# Fitting a minibinder to an Acinetobacter lipoprotein

This site on an Acinetobacter lipoprotein poses a problem of mixed chemistry. Its strands and loops set hydrophobic side chains among hydroxyls and charges, so a binder has to cover greasy surface while compensating the polar groups it takes out of water.

Target sequence: MKKILYYIFLSILIISCTSFNEENDVHEKVDLKKLSNELFSTYKYEVDTDRNKSSTQLIVIKINKENFSINDYNDVKNKLLSRKWDFVDSYDNYYNFCKTNNYSIDILNPIHDRHYTRDGDEVNFKSKDYWYFALYFNKLGVNNCMEYYGK

Starting binder, 81 residues in three helices: SIEDLSPESQKKINEIAEFLLWYKLGLLPFGSKKKQMEQVMEQMKKLKELIKKDDGKEFSMEEVEELVEEKLKELEEEEKQ

A model of the two together, with the target as the first chain:
């Protein structure tokens, strides 16, 4: 059994209630680098990850909790909402935002050694001392966003 | 081999492999891995149909997975540099 197939076979989920048309049509483009600067330039932040490939992009920002409060999070959330990002979910200090099927922003305020998504998957993070912000593009779509918009 | 396939099939293989790369390297810090893998299976089915349409070849799902794994290994080696 191939390694990729092995990981996939560990999931017994049946894709029975998702029905998508073919990918296509003109999509709104979001400049994640510009957005990251607009959201975080007033904070003392670090770029944890900055990866750009032909069909995916990932920027992970971290901000030490000494420099970023819940009020600061609410300010960032309001900036996202004003830019027509949709607030999709909040669970276990893990916050999910979407803009189109292809763009997500996930925010973690880790207060425990382990955090989980609503679906029970463990969230990866390096330190409880930081807030983490993952700005993500995937040409194939982001599953949580496709679920949210496809209802 | 991948080089023998249409440009559209090669592009789709790369898109799927790029998606898997970030999970394999642990760079996607958040989100449901189970749901993301369901998406990958759907994209591999689309790749199978694309190869049939564009290349006239009927691959099994296992053969499609081998193509994606080959590309993923290339991408992994690039990241190690």
């Amino acid at each position: 059994m191939k390694k990729i197939l092995y990981y996939i076979f560990l999931s017994i989920l049946i894709i029975s209630c998702t029905s998508f048309n073919e990918e296509n049509d003109v999509h709104e483009k979001v400049d994640l680098k510009k957005l990251s600067n607009e959201l975080f330039s007033t904070y003392k932040y670090e770029v944890d990850t900055d990866r750009n490939k032909s069909s995916t992009q990932l920027i992970v920002i971290k901000i030490n909790k000494e420099n970023f409060s819940i009020n600061d999070y609410n300010d960032v959330k309001n900036k996202l909402l004003s830019r027509k990002w949709d607030f999709v979910d909040s669970y276990d200090n893990y916050y999910n935002f979407c803009k189109t099927n292809n763009y997500s922003i996930d925010i973690l305020n880790p207060i425990h050694d382990r955090h989980y998504t609503r679906d029970g998957d463990e969230v990866n993070f390096k330190s409880k001392d930081y807030w983490y912000f993952a700005l993500y593009f995937n040409k194939l779509g982001v599953n949580n966003c496709m679920e949210y918009y496809g209802k | 081999s991948i080089e023998d396939l249409s440009p559209e099939s090669q592009k789709k293989i790369n898109e799927i492999a790029e998606f898997l790369l970030w999970y394999k390297l642990g760079l996607l810090p958040f989100g449901s891995k189970k749901k993301q893998m369901e998406q990958v299976m759907e994209q591999m089915k689309k790749l199978k149909e694309l190869i049939k349409k564009d290349d006239g070849k009927e691959f099994s799902m296992e053969e499609v997975e081998e193509l994606v794994e080959e590309k993923l290994k290339e991408l992994e080696e690039e990241e190690k540099q």

Every structure and outcome here is a computed view of the interface, not a measurement. Each mutant is made from the best design so far, the parent, and compared with it.

## Helix 2 and the neighbouring contacts

For the Q39W mutant, predicted affinity declines. The glutamine, on binder helix 2, hydrogen-bonds to the backbone of target L140 and G141, whereas tryptophan lies against target L140, N143 and M146. The added surface apparently does not repay the lost bonds, and the parent stays.

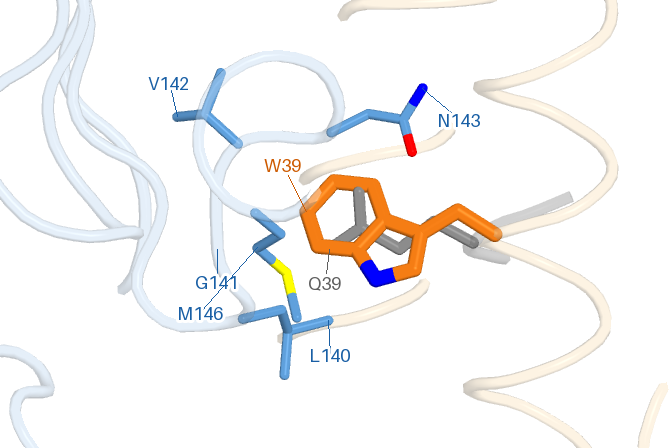
Q39W beside target L140, G141, N143 and M146, with the old side chain gray, the new one orange and target residues blue. In every panel, a dashed line is a polar contact in that particular model; the text follows the consensus of the predictions, so the two can differ.

The E18L, L27H, F30M, K35R mutant loses a great deal of predicted affinity. In the parent, binder E18 hydrogen-bonds to target S54 and S55, L27 is peripheral, F30 rests on target Y94, D106 and V123, and K35 pairs with target D119 and E147. The mutant cannot be placed reliably on the target, so there are no new contacts to explain the loss.

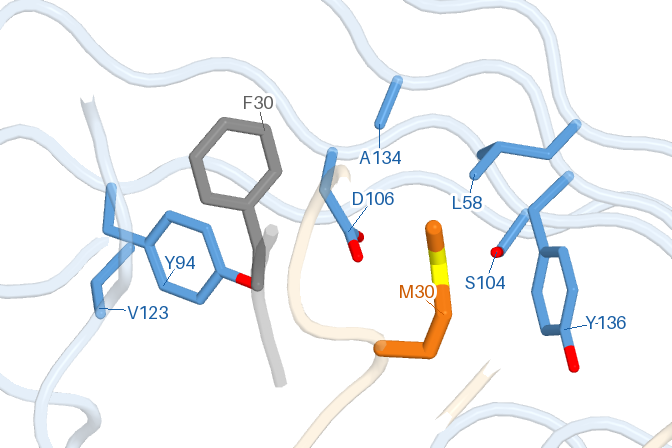
F30M laid onto the parent's pose, near target Y94, D106, V123 and A134.

## Along helix 1

Upon W22F, the complex is predicted to form far more readily. The tryptophan on helix 1 leans on target R51, K53 and T56 and hydrogen-bonds to the threonine. Phenylalanine gives up that bond but keeps those neighbours and adds target Q57 and L58. The smaller ring probably seats better against the strand, a fit worth more here than the indole's hydrogen bond. This mutant becomes the parent.

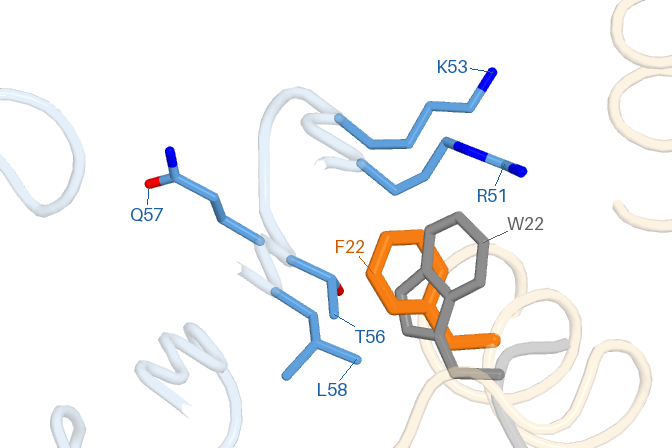
W22F among target R51, K53, T56, Q57 and L58.

The modelled outcome of K11E, Q36I, V40I and F59Y is an improvement in engagement. Binder K11 sits near the like charge of target K139, and glutamate turns that encounter into a salt bridge. Binder position 36 only grazes target N143 before and after, while 40 and 59 make no lasting contact. The charge reversal is a plausible explanation, though it is not isolated, and all four mutations carry forward.

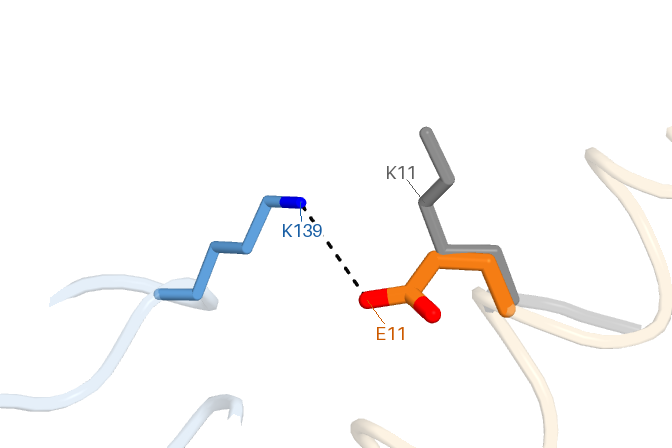
K11E beside target K139.

With F19S, L28I and Q43E present, the binder's hold is expected to tighten. On helix 1, F19 lies against target N138 and L140, whereas serine hydrogen-bonds to the asparagine, and binder I16 now meets the leucine. Loop position 28 leaves target Y136 and just brushes L58, while 43 stays on target L140. A small hydroxyl may suit the amide better than a ring does, but the gain belongs to the set, which becomes the parent.

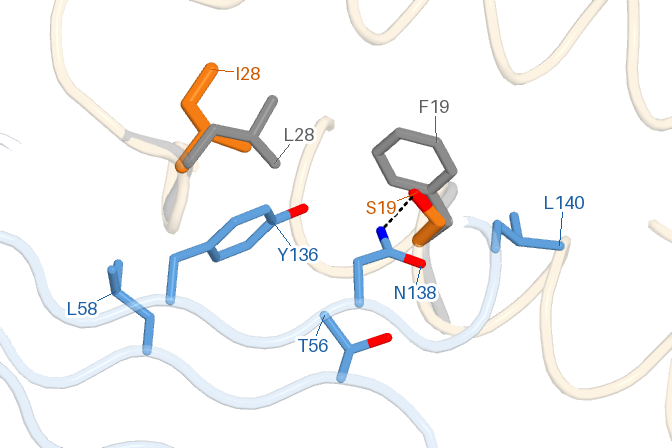
F19S and L28I with target L58, Y136, N138 and L140.

The predicted grip of the E11D, E18M, S19A, F22S mutant loosens sharply. The shorter D11 no longer reaches target K139, M18 keeps the packing but not glutamate's hydrogen bonds to target S54, S55 and T56, and A19 cannot bond to target N138. Binder S22 replaces broad ring packing with hydrogen bonds to target R51 and T56. So much of helix 1 changes that the blame cannot be divided, and none of it is kept.

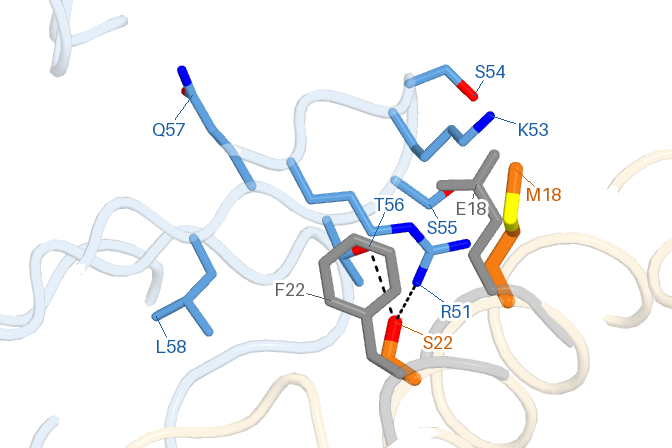
E18M and F22S along target R51 and K53 through L58.

## The binder's loop and its flanking helices

For the P29Y mutant, computed affinity falls. The loop proline sits against target Y136, while tyrosine instead makes a backbone hydrogen bond to target Y94. The binder shifts, taking its I16 off target L140, L27 off target R51 and F30 off target V60. Proline restricts the backbone and may hold the loop in register, so it stays.

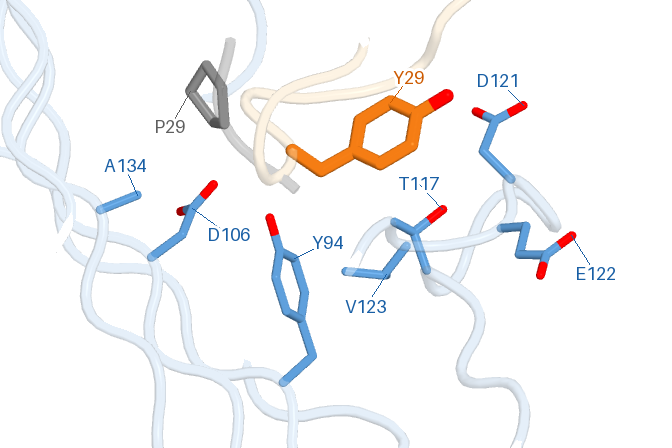
P29Y near target Y94, D106, D121 and V123.

The K12M, E15L, E18Q, F30L mutant loses predicted affinity and is set aside. In the parent, F30 fills a largely hydrophobic pocket of target V60, Y94, D106, L108, V123, Y132, F133 and A134. Leucine reaches only part of it, despite a new backbone bond to target N124. On helix 1, M12 leaves target L140, L15 forfeits the salt bridge to target K139, and Q18 keeps the bonds to target S54 and S55 but not T56. An underfilled pocket and lost polar contacts could both contribute.

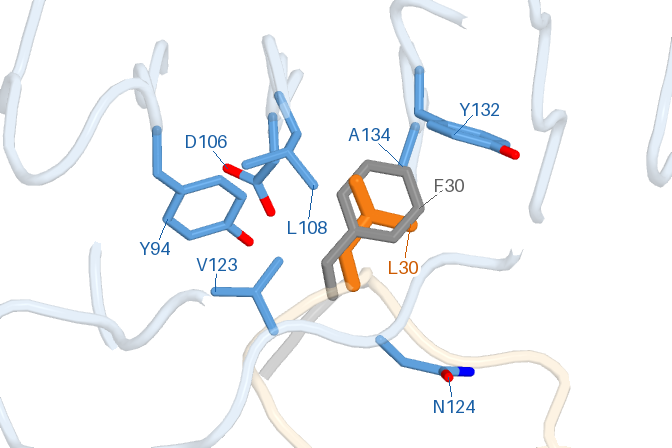
F30L among target Y94, V123, N124, Y132 and A134.

Upon I28F, Q39K, E43N and M44K, the modelled complex forms about as readily as before, leaving the parent in place. Binder K39 exchanges a hydrogen bond to the backbone of target G141 for packing against L140, where binder N43 also rests. F28 makes only glancing contact, and K44 none that lasts. Glutamine's bond at 39 thus seems dispensable in this setting, which suggests that bulk may also have counted against tryptophan.

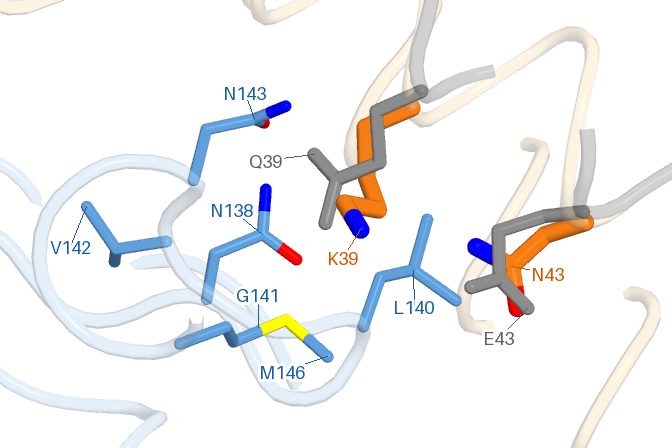
Q39K and E43N beside target L140, G141 and N143.

The predicted outcome of F22H, K35G and E43L is a large loss of engagement. Binder H22 hydrogen-bonds to target R51 and T56 but lets go of K53 and Q57. Glycine at 35 removes the salt bridge to target D119 and may weaken helix 2, while L43 still meets target L140. The binder also shifts. A more polar ring and the missing lysine are both suspects, and the parent is retained.

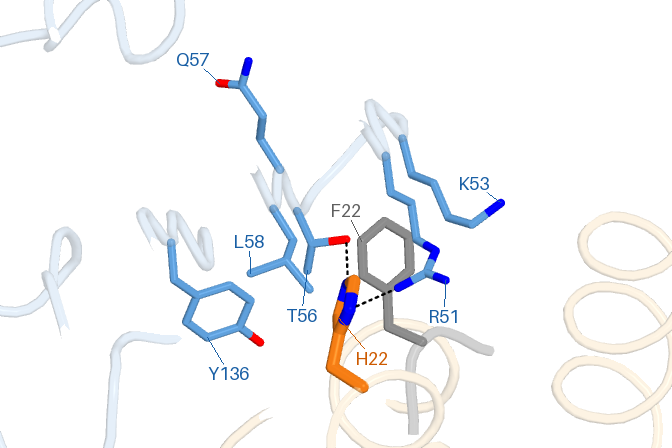
F22H with target R51, T56, L58 and Y136.

## The rim of the interface

With E38K present, the binder's hold is expected to stay about the same. Neither side chain at this helix 2 position makes sustained contact with the target, which probably explains why reversing the charge matters so little. The parent keeps its glutamate.

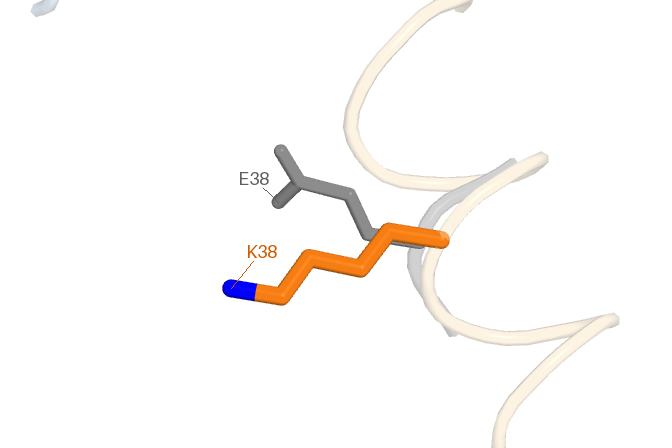
E38K, with no target residue close enough to draw.

The computed grip of the E11R, K12R, N14M, E43N mutant neither tightens nor loosens appreciably. Binder R11 loses the salt bridge to target K139, and M14 the hydrogen bond to target S54. R12 only skims target L140, N43 stays against it, and E18 gains packing against target S54. The contacts do not explain this tolerance well, and it cautions against crediting K11E alone for the earlier gain. The parent is unchanged.

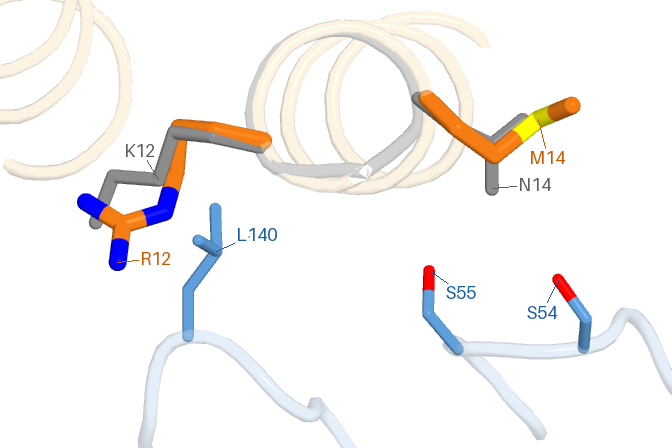
N14M and K12R near target S54, S55 and L140.

## Around target R51, K53 and S55

For the L21F mutant, predicted affinity holds steady. The helix 1 leucine lies against target K53, whereas phenylalanine only brushes R51 and K53, and binder E79 loses its salt bridge to that lysine. These contacts appear to have some slack, but the larger ring brings no advantage and is not adopted.

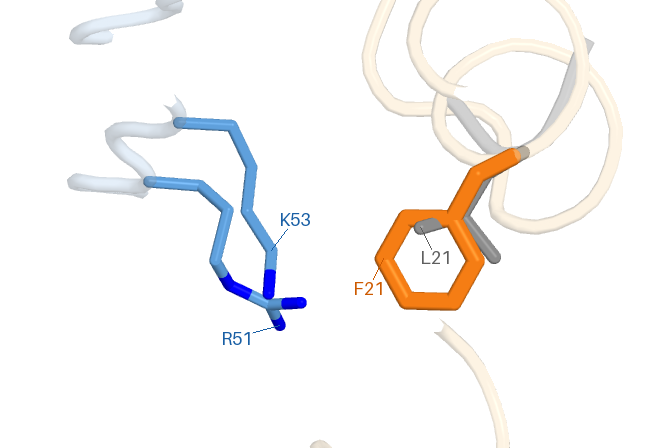
L21F beside target R51 and K53.

The K12S, F22N, E79Y mutant loses predicted affinity heavily and is dropped. Binder N22 hydrogen-bonds to target R51 and T56 and touches Y136, but the ring's packing along the strand is gone. On helix 3, Y79 rests against target R51 without glutamate's salt bridges to R51 and K53. Binder S12 leaves target L140, and the pose moves. Again, polar bonds at 22 seem a poor substitute for the ring, though the lost charge pairing may share the blame.

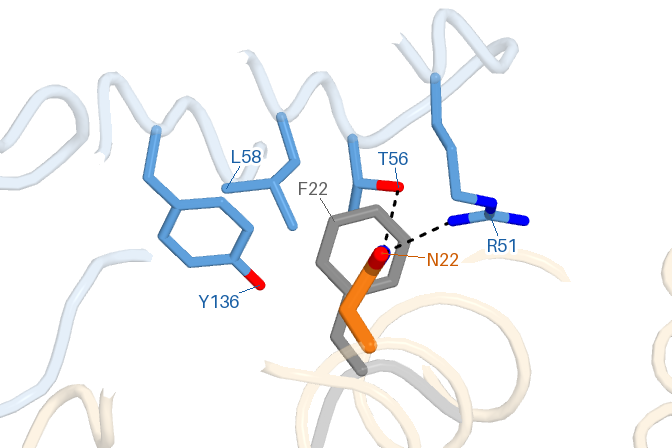
F22N near target R51, T56, L58 and Y136, with the parent laid onto the mutant's pose.

Upon I16L, F22Y, I36L and E79D, the complex is predicted to form far less readily, conservative as these mutations look. Binder D79 keeps the salt bridges, L36 remains marginal, and L16 draws back from target L140. Y22 contacts target T56, L58 and Y136 but no longer R51, K53 or Q57, and binder E18 loses a hydrogen bond to target S55. The added hydroxyl may push the ring out of its seat, although it is not tested alone. The parent stands.

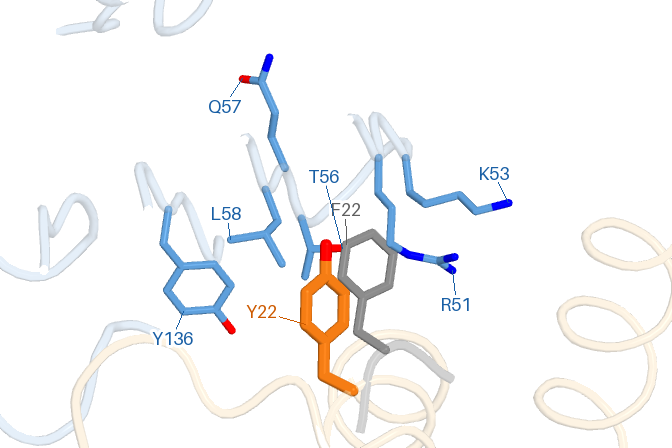
F22Y among target R51, K53, T56, L58 and Y136.

The modelled outcome of E15Y, L25Y, K35R and Q39Y is a steep loss of engagement. Binder Y15 still lies on target S55 and L140 but has no salt bridge to K139, and Y25 makes no lasting contact. R35 pairs with target E147 instead of D119, while Y39 leaves the backbone of target G141 for M146. The binder shifts, perhaps because several bulkier side chains cannot be accommodated together.

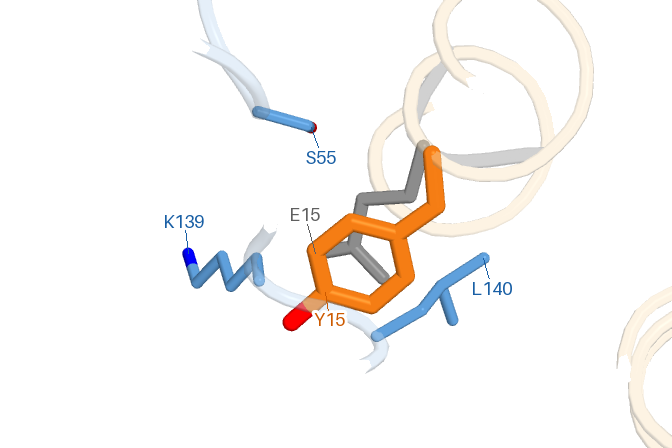
E15Y near target S55, K139 and L140, with the parent laid onto the mutant's pose.

## The whole interface

The best design combines W22F with K11E, Q36I, V40I and F59Y, and with F19S, L28I and Q43E. It is predicted to bind far better than the starting binder, and its interface is modelled with confidence.

Final sequence: SIEDLSPESQEKINEIAESLLFYKLGLIPFGSKKKIMEQIMEEMKKLKELIKKDDGKEYSMEEVEELVEEKLKELEEEEKQ

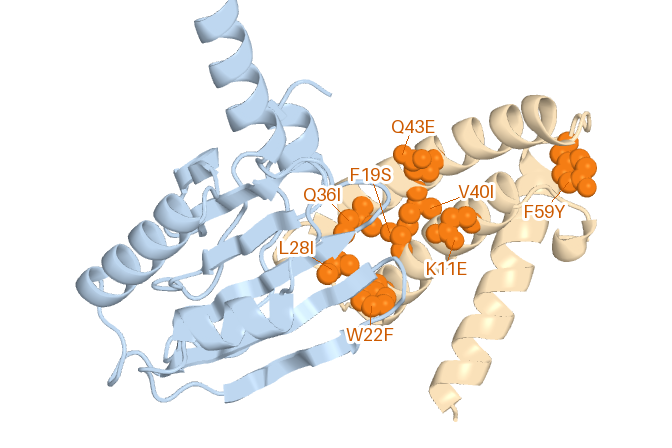
The final complex, with the target pale blue, the binder pale orange and side chains that differ from the start as orange spheres.

The predictions favor two phenylalanine anchors on the binder: F22 against target R51, K53 and T56 through L58, and F30 in the pocket around target Y94, V123 and A134. The case for F22 is firmer, since a single mutation isolates it. Around these anchors they favor proline at 29, a hydrogen-bonding glutamate at 18 for the target's serine loop, and complementary charges, with E15 facing target K139 and K35 facing target D119. A small polar residue at 19 and packing from I16 appear to suit target N138 and L140. Apart from the proline, these supporting preferences are inferred from grouped mutations.

Binder positions 11, 12, 14, 21, 28, 38, 43 and 44 accept at least some substitutions with little predicted effect. What the predictions disfavor is tryptophan at 22 or 39, tyrosine at 29, and combinations that put a polar group at 22, replace the ring at 30, or disturb the polar partnerships at 15, 18 and 35.